Designing a minibinder against an archaeal Toprim domain-containing protein

The target is a Toprim domain-containing protein from Archaea.

Target sequence: MTKSKMSSRELERAEYFIKFIDELKIENRDNDLLILVEGKNDILALRLLGFEGPIKPIKGKRLPDLIDEILLEYSRVLILSDWDVEGERLYKKIKFLLESYGIKVEDRYRKEIKSFAKKDVKDVEGLYVYVSGLKSKTRANI

Starting binder sequence: MSKEEKKKKKRLKRLLKKLEHSIKRLAELIEKLRSGTLDEEDEAALKMVLDQIKRIIRLIRRVLQ

Predicted starting complex, target first:
């Protein structure tokens, strides 16, 4: 029933990651960072996390049309495909294509999310649940 | 300047930067051709770069019309 409160180290880790997500939200809103996700449900998950900047799905779009949109409108791209085998293949495919046009692909955010959450996050919908859980636990320690 | 004109200039600046990137890659491949060092992988890269340049030019022309 009752779970133990977070240790001081666990609280520091949680607050770090919440702050990291907040920084990513600022980059998306204010610093010309397009976020590519696999599908429309991932967009909703990011909006629920408070992301207000440009987010576009990869699936359901013709790839040439997506490339045209990016070439016209954006300078930096973050790819948040699923963190499973198929999502990593999609990530590598889209990254290679975008970089061949000289489009900057920001890798560090995707890598940090995986490094921090490991197997607790497999997709962007899971990221929403994970971050919401961290926020709930940090409030419970006040 | 109007909102539309600022948007047009931003798009043009982005596209010209990407065109410059592709032209530099093309120049590297032309040098390999001249020096006799162009291999099969380079020929595939050449086809890709030419397609990219064509696409970027088409988008530039659309922005300028």
């Amino acid at each position: 029933m009752t779970k133990s409160k977070m240790s001081s180290r666990e609280l520091e880790r949680a607050e770090y990651f919440i702050k990291f997500i907040d920084e990513l939200k600022i980059e998306n809103r204010d610093n010309d960072l397009l976020i590519l996700v696999e599908g429309k449900n991932d967009i909703l998950a990011l909006r629920l996390l408070g992301f207000e900047g440009p987010i576009k799905p990869i699936k359901g779009k013709r790839l040439p049309d997506l490339i045209d949109e990016i070439l016209l409108e954006y300078s930096r791209v973050l790819i948040l495909s699923d963190w499973d085998v198929e999502g990593e293949r999609l990530y590598k495919k889209i990254k290679f294509l975008l970089e061949s046009y000289g489009i900057k692909v920001e890798d560090r955010y995707r890598k940090e999310i995986k490094s921090f959450a490991k197997k607790d996050v497999k997709d962007v919908e899971g990221l929403y649940v994970y971050v919401s859980g961290l926020k709930s636990k940090t409030r419970a320690n006040i | 300047m109007s909102k539309e004109e600022k948007k047009k200039k931003k798009r043009l600046k982005r596209l010209l930067k990407k065109l410059e990137h592709s032209i530099k890659r093309l120049a590297e491949l032309i040098e390999k051709l001249r020096s006799g060092t162009l291999d099969e992988e380079d020929e595939a890269a050449l086809k890709m770069v030419l397609d990219q340049i064509k696409r970027i030019i088409r988008l530039i022309r659309r922005v300028l019309q």

Every structure and effect described here comes from computer prediction, and none has been measured in a lab.

1. What does R55F, in the binder's second helix, do to the starting sequence? The mutant ranks far lower. R55 forms a salt bridge with the target's D68, hydrogen bonds to Y101 and the backbone of P64, and lies against both P64 and Y101. Phenylalanine cannot make those polar bonds, though with no reliable placement for the mutant, the cause is uncertain.

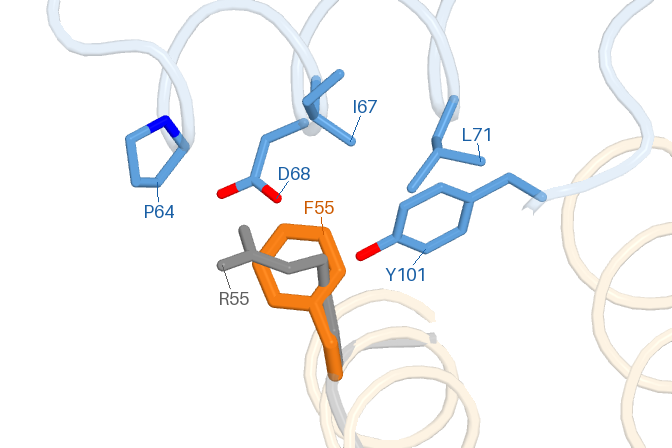
R55F, overlaid on the earlier design's pose, near target P64, D68, L71 and Y101, with the old side chain gray, the new one orange and target residues blue. Throughout, dashed lines are the polar contacts of just the one model drawn; only those that persist from model to model count as bonds in the text.

2. How does L59A, on the same helix, fare? Predicted affinity falls sharply. L59 rests against the target's D68 and L71, which alanine is probably too short to reach. The model cannot dock this mutant with confidence.

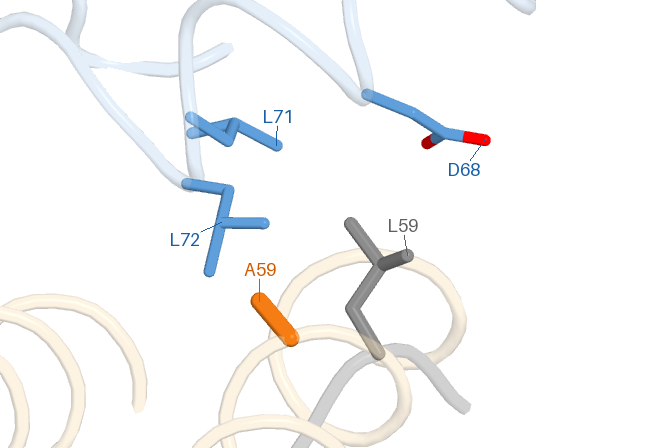
L59A beside target D68, L71 and L72.

3. What follows from Q52N, also in the second helix? Predicted binding is greatly improved. Q52 touches the target's S100 and Y101 and hydrogen bonds to S100. Asparagine keeps that bond and adds bonds to Y101 and the S100 backbone, suggesting that the shorter side chain positions its amide better. The binder's K18 also gains a hydrogen bond to the backbone of target Y74 while leaving G102. This mutant becomes the parent sequence.

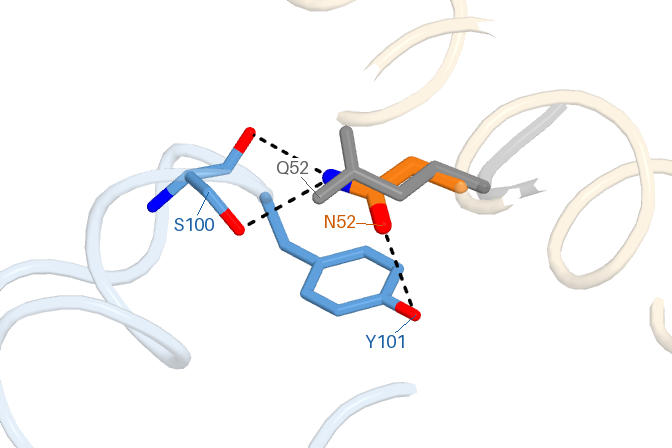
Q52N beside target S100 and Y101.

4. Can the binder take R55M? The mutation is predicted to destabilize the complex severely. Methionine is long and flexible like arginine, but lacks the charged tip that bonds to the target's D68, Y101 and P64. No trustworthy pose emerges to show whether that loss is responsible.

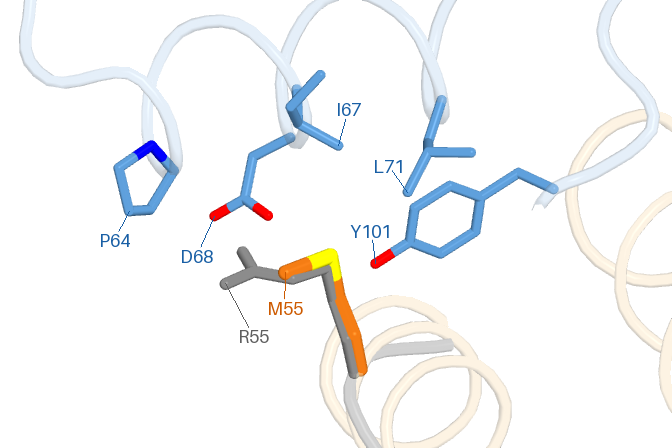
R55M among target P64, I67, D68, L71 and Y101.

5. What happens with L59Y? It ranks far below the parent sequence, and its position on the target is unresolved. Since alanine also fares badly here, the spot against the target's D68 and L71 seems to suit a medium-sized hydrophobic side chain, and tyrosine may be too bulky.

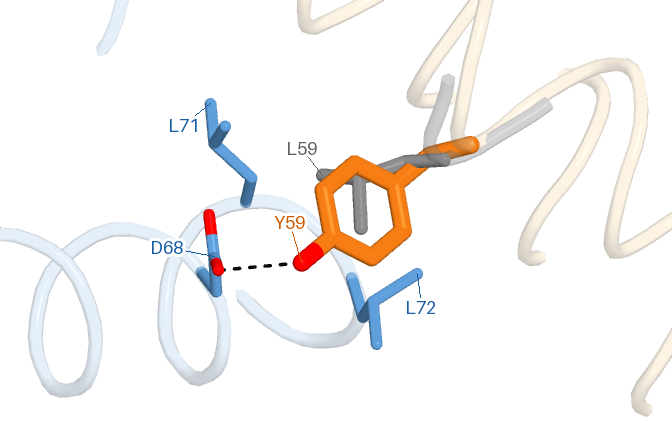
L59Y beside target D68, L71 and L72.

6. And R55V? Predicted binding is essentially unchanged. Valine loses all of arginine's polar bonds and touches only the target's Y101. The binder's R58 picks up a salt bridge to target D68, which may compensate. Arginine is thus replaceable here, although the contacts do not explain why valine does so much better than methionine. The parent sequence keeps R55.

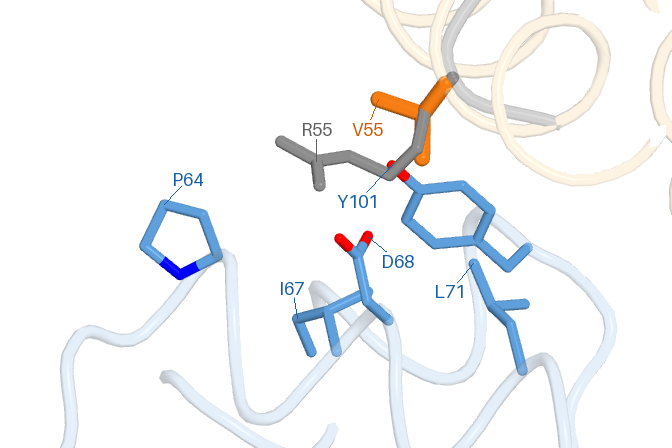
R55V among target P64, I67, D68, L71 and Y101.

7. What is the effect of M48D, earlier in the second helix? Predicted affinity falls. M48 lies against the target's F96 and S100, whereas aspartate makes no lasting contact, and the binder's R55 slips away from target P64. A short, charged side chain is probably a poor partner for the F96 ring.

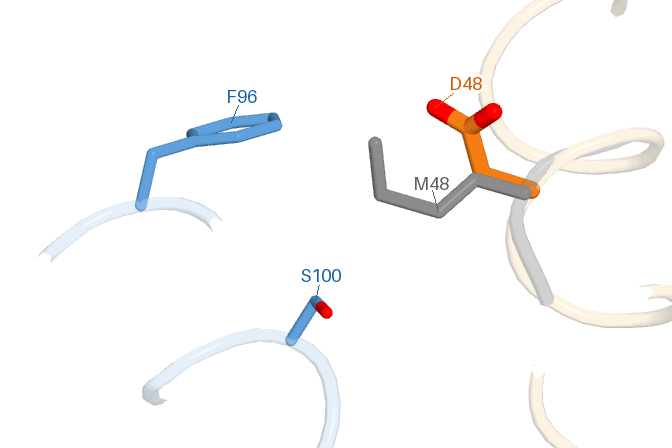
M48D beside target F96 and S100.

8. Does R25N, in the binder's first helix, make a difference? The mutant ranks about level with the parent sequence and is not kept. R25 has no persistent contact with the target, and asparagine only grazes its S100, so there appears to be little to gain or lose.

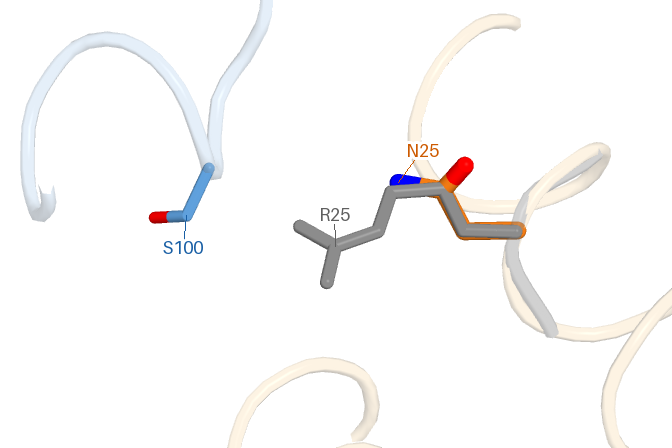
R25N near target S100.

9. Where does R55A land? It ranks lower. Alanine gives up arginine's bonds and merely brushes the target's Y101. The binder's R58 pairs with target D68, as it does in the valine mutant, so that bridge alone is apparently not enough. Valine's fuller contact with Y101 may account for the difference.

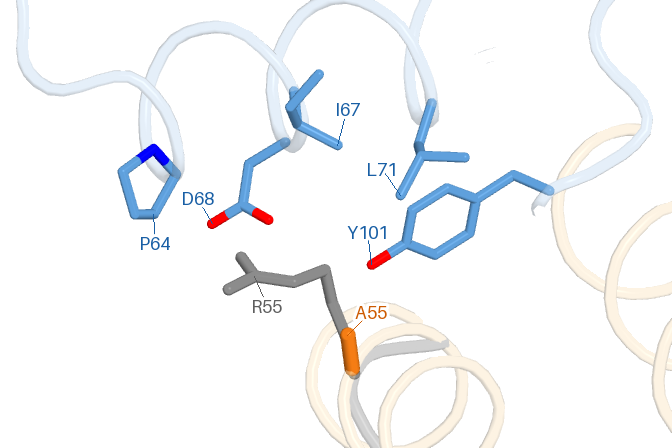
R55A among target P64, I67, D68, L71 and Y101.

10. How does the complex respond to R11W, in the first helix? Predicted binding is reduced. R11 lies along the target's L72 and forms a salt bridge with E73. Tryptophan touches both and hydrogen bonds to E73, but carries no charge. The binder's R55 also loses hold of target P64. Either loss could outweigh the contacts gained, which include binder L15 with target L72 and binder R58 with target D68.

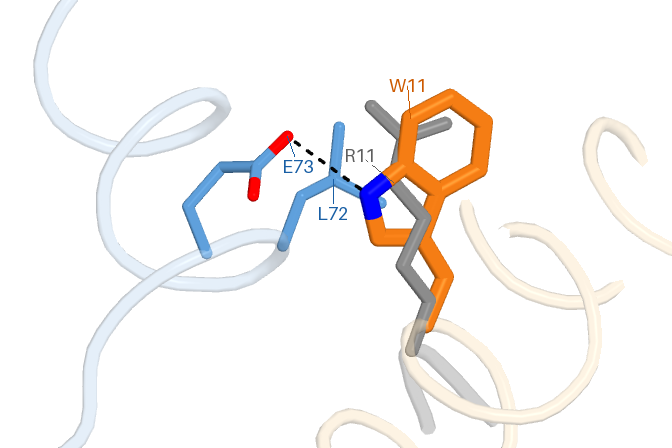
R11W beside target L72 and E73.

11. What comes of N52I? Predicted affinity drops steeply. Isoleucine still sits against the target's S100 and Y101 but cannot reproduce asparagine's hydrogen bonds to them. Nearby, binder H21 loses target Y101 and binder R55 loses target L71. Taken with glutamine's result, this suggests that the site rewards well-placed polar bonds more than simple contact.

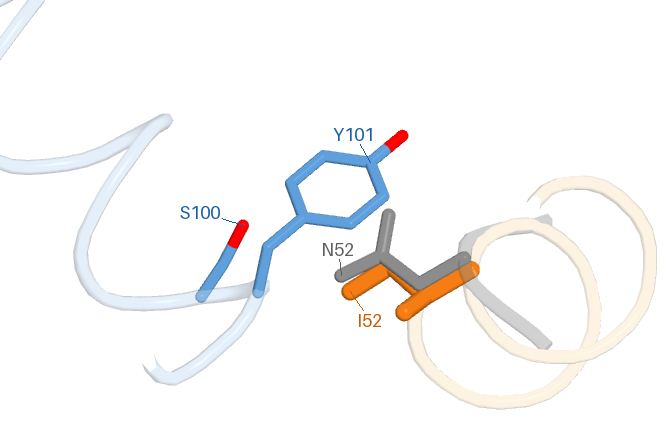
N52I beside target S100 and Y101.

12. What does L59A do now that the parent sequence carries N52? It again ranks far lower. This time there is a pose to inspect, and alanine keeps none of leucine's contact with the target's D68 and L71. A new hydrogen bond from the binder's K18 to the backbone of target L71 does not appear to make up for it.

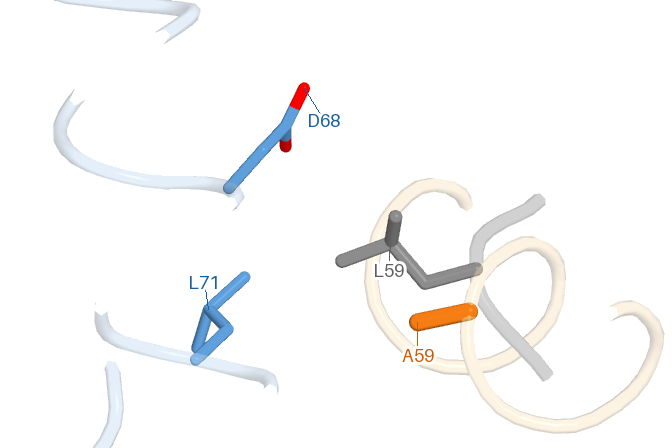
L59A beside target D68 and L71.

13. What about R25A? Predicted binding stays much the same, and the parent sequence stands. Neither arginine nor alanine holds a steady contact with the target. As with asparagine, the result suggests that this position contributes little to the interface.

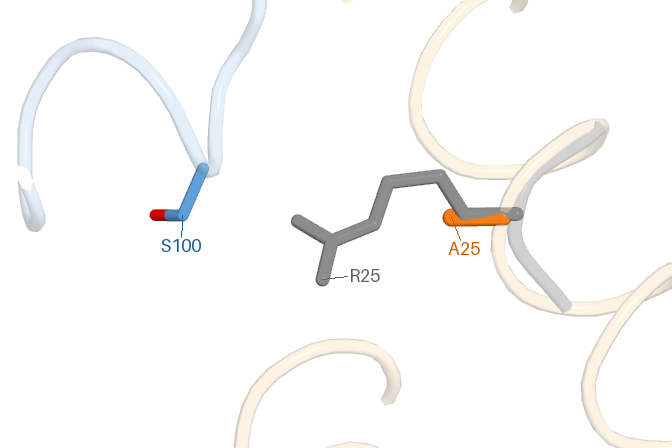
R25A near target S100.

14. How does L15W, in the first helix, compare with the parent sequence? It is predicted to destabilize the complex greatly. L15 meets the target's L71 in a hydrophobic contact between leucines. The much larger tryptophan may crowd that spot, but the model finds no convincing arrangement in which to check this.

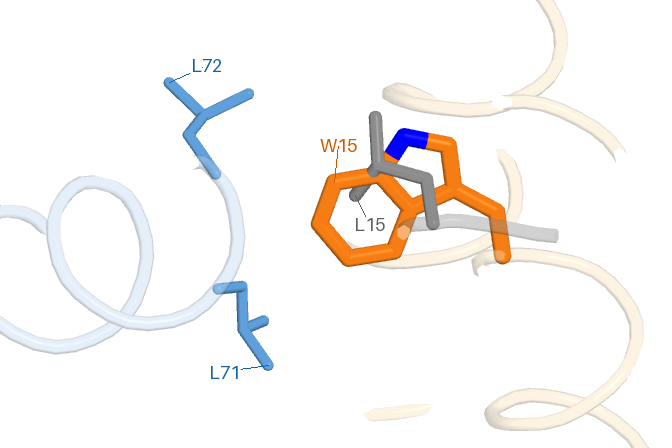
L15W beside target L71 and L72.

15. What does H21W, further along that helix, bring? Predicted affinity rises. H21 lies against the target's Y101 and G102, and tryptophan keeps both while extending to S100. Its broader ring probably covers this end of the target helix more fully. The binder's K18 trades its hydrogen bond to the backbone of target Y74 for contact with G102. The mutant, with W21 and N52, is the new parent sequence.

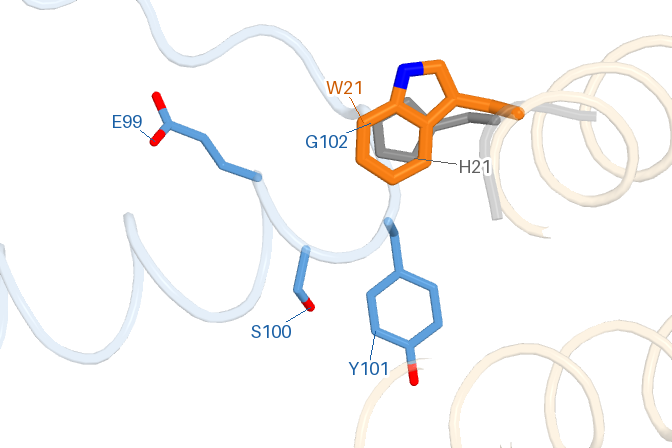
H21W beside target E99, S100, Y101 and G102.

16. Does D39T, in the loop between the binder's helices, matter? The ranking hardly moves, and the mutation is left behind. Neither aspartate nor threonine engages the target, which is probably why removing the charge has so little effect.

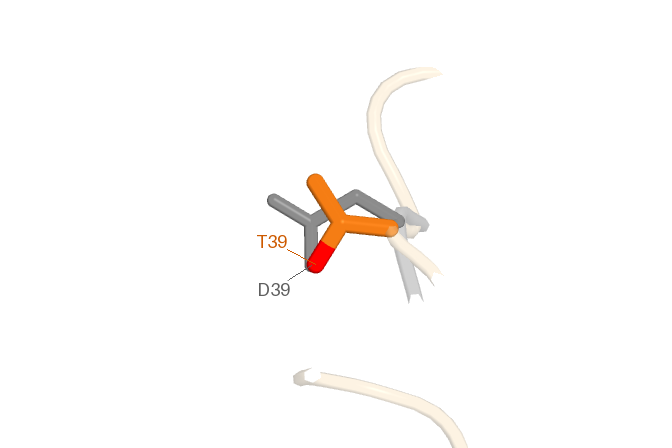
D39T, with no target residue close enough to be drawn.

17. What is the result of R14Q, in the first helix? The mutation is predicted to stabilize the complex. R14 touches the target's E73 and hydrogen bonds to the backbone of L72 and E73. Glutamine gives up those bonds but nestles against L72, E73 and Y74. Its binder neighbors gain as well: R11 settles against target E73, L15 reaches L72, and K18 bonds to the L71 backbone. The shorter side chain may let this helix fit more snugly, even though binder K18 loses target G102 and binder R55 loses its hydrogen bond to target Y101. The mutation is kept.

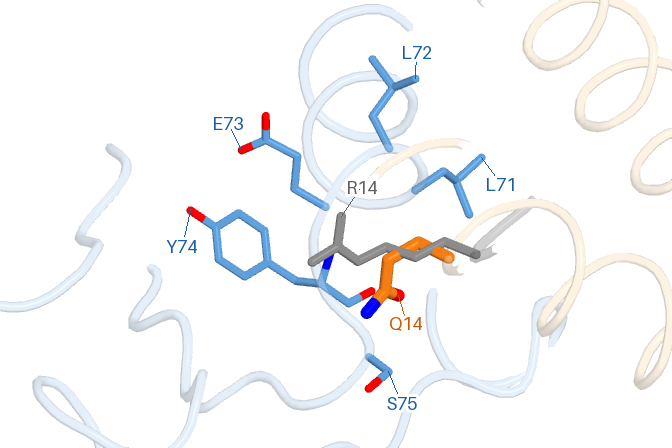
R14Q beside target L71, L72, E73, Y74 and S75.

The best design combines R14Q, H21W and Q52N. It ranks far higher than the starting binder, and its interface is predicted with confidence.

Final binder sequence: MSKEEKKKKKRLKQLLKKLEWSIKRLAELIEKLRSGTLDEEDEAALKMVLDNIKRIIRLIRRVLQ

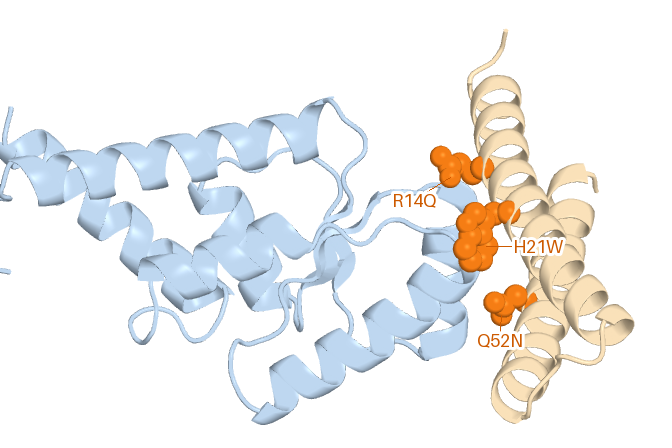
The whole final complex, with the target pale blue, the binder pale orange and the side chains that differ from the start as orange spheres.

So what does this target want from a binder? The predictions favor a pair of helices covering the target's P64 to Y74 and F96 to I103 stretches. Around target L71, they favor leucine at binder positions 15 and 59. Around target S100 and Y101, they favor a short hydrogen-bonding amide at binder position 52 and a broad aromatic ring at 21, with a hydrophobic methionine at 48 reaching target F96. Along target L72 to Y74, they prefer glutamine at binder position 14 and a positive charge at 11 to pair with E73. Arginine at binder position 55 suits target D68, P64 and Y101, although valine does about as well.

The predictions argue against large aromatics at binder positions 11, 15, 55 and 59, alanine at 55 or 59, methionine at 55, aspartate at 48, and a purely hydrophobic side chain at 52. Binder positions 25 and 39 appear indifferent to the mutations tried.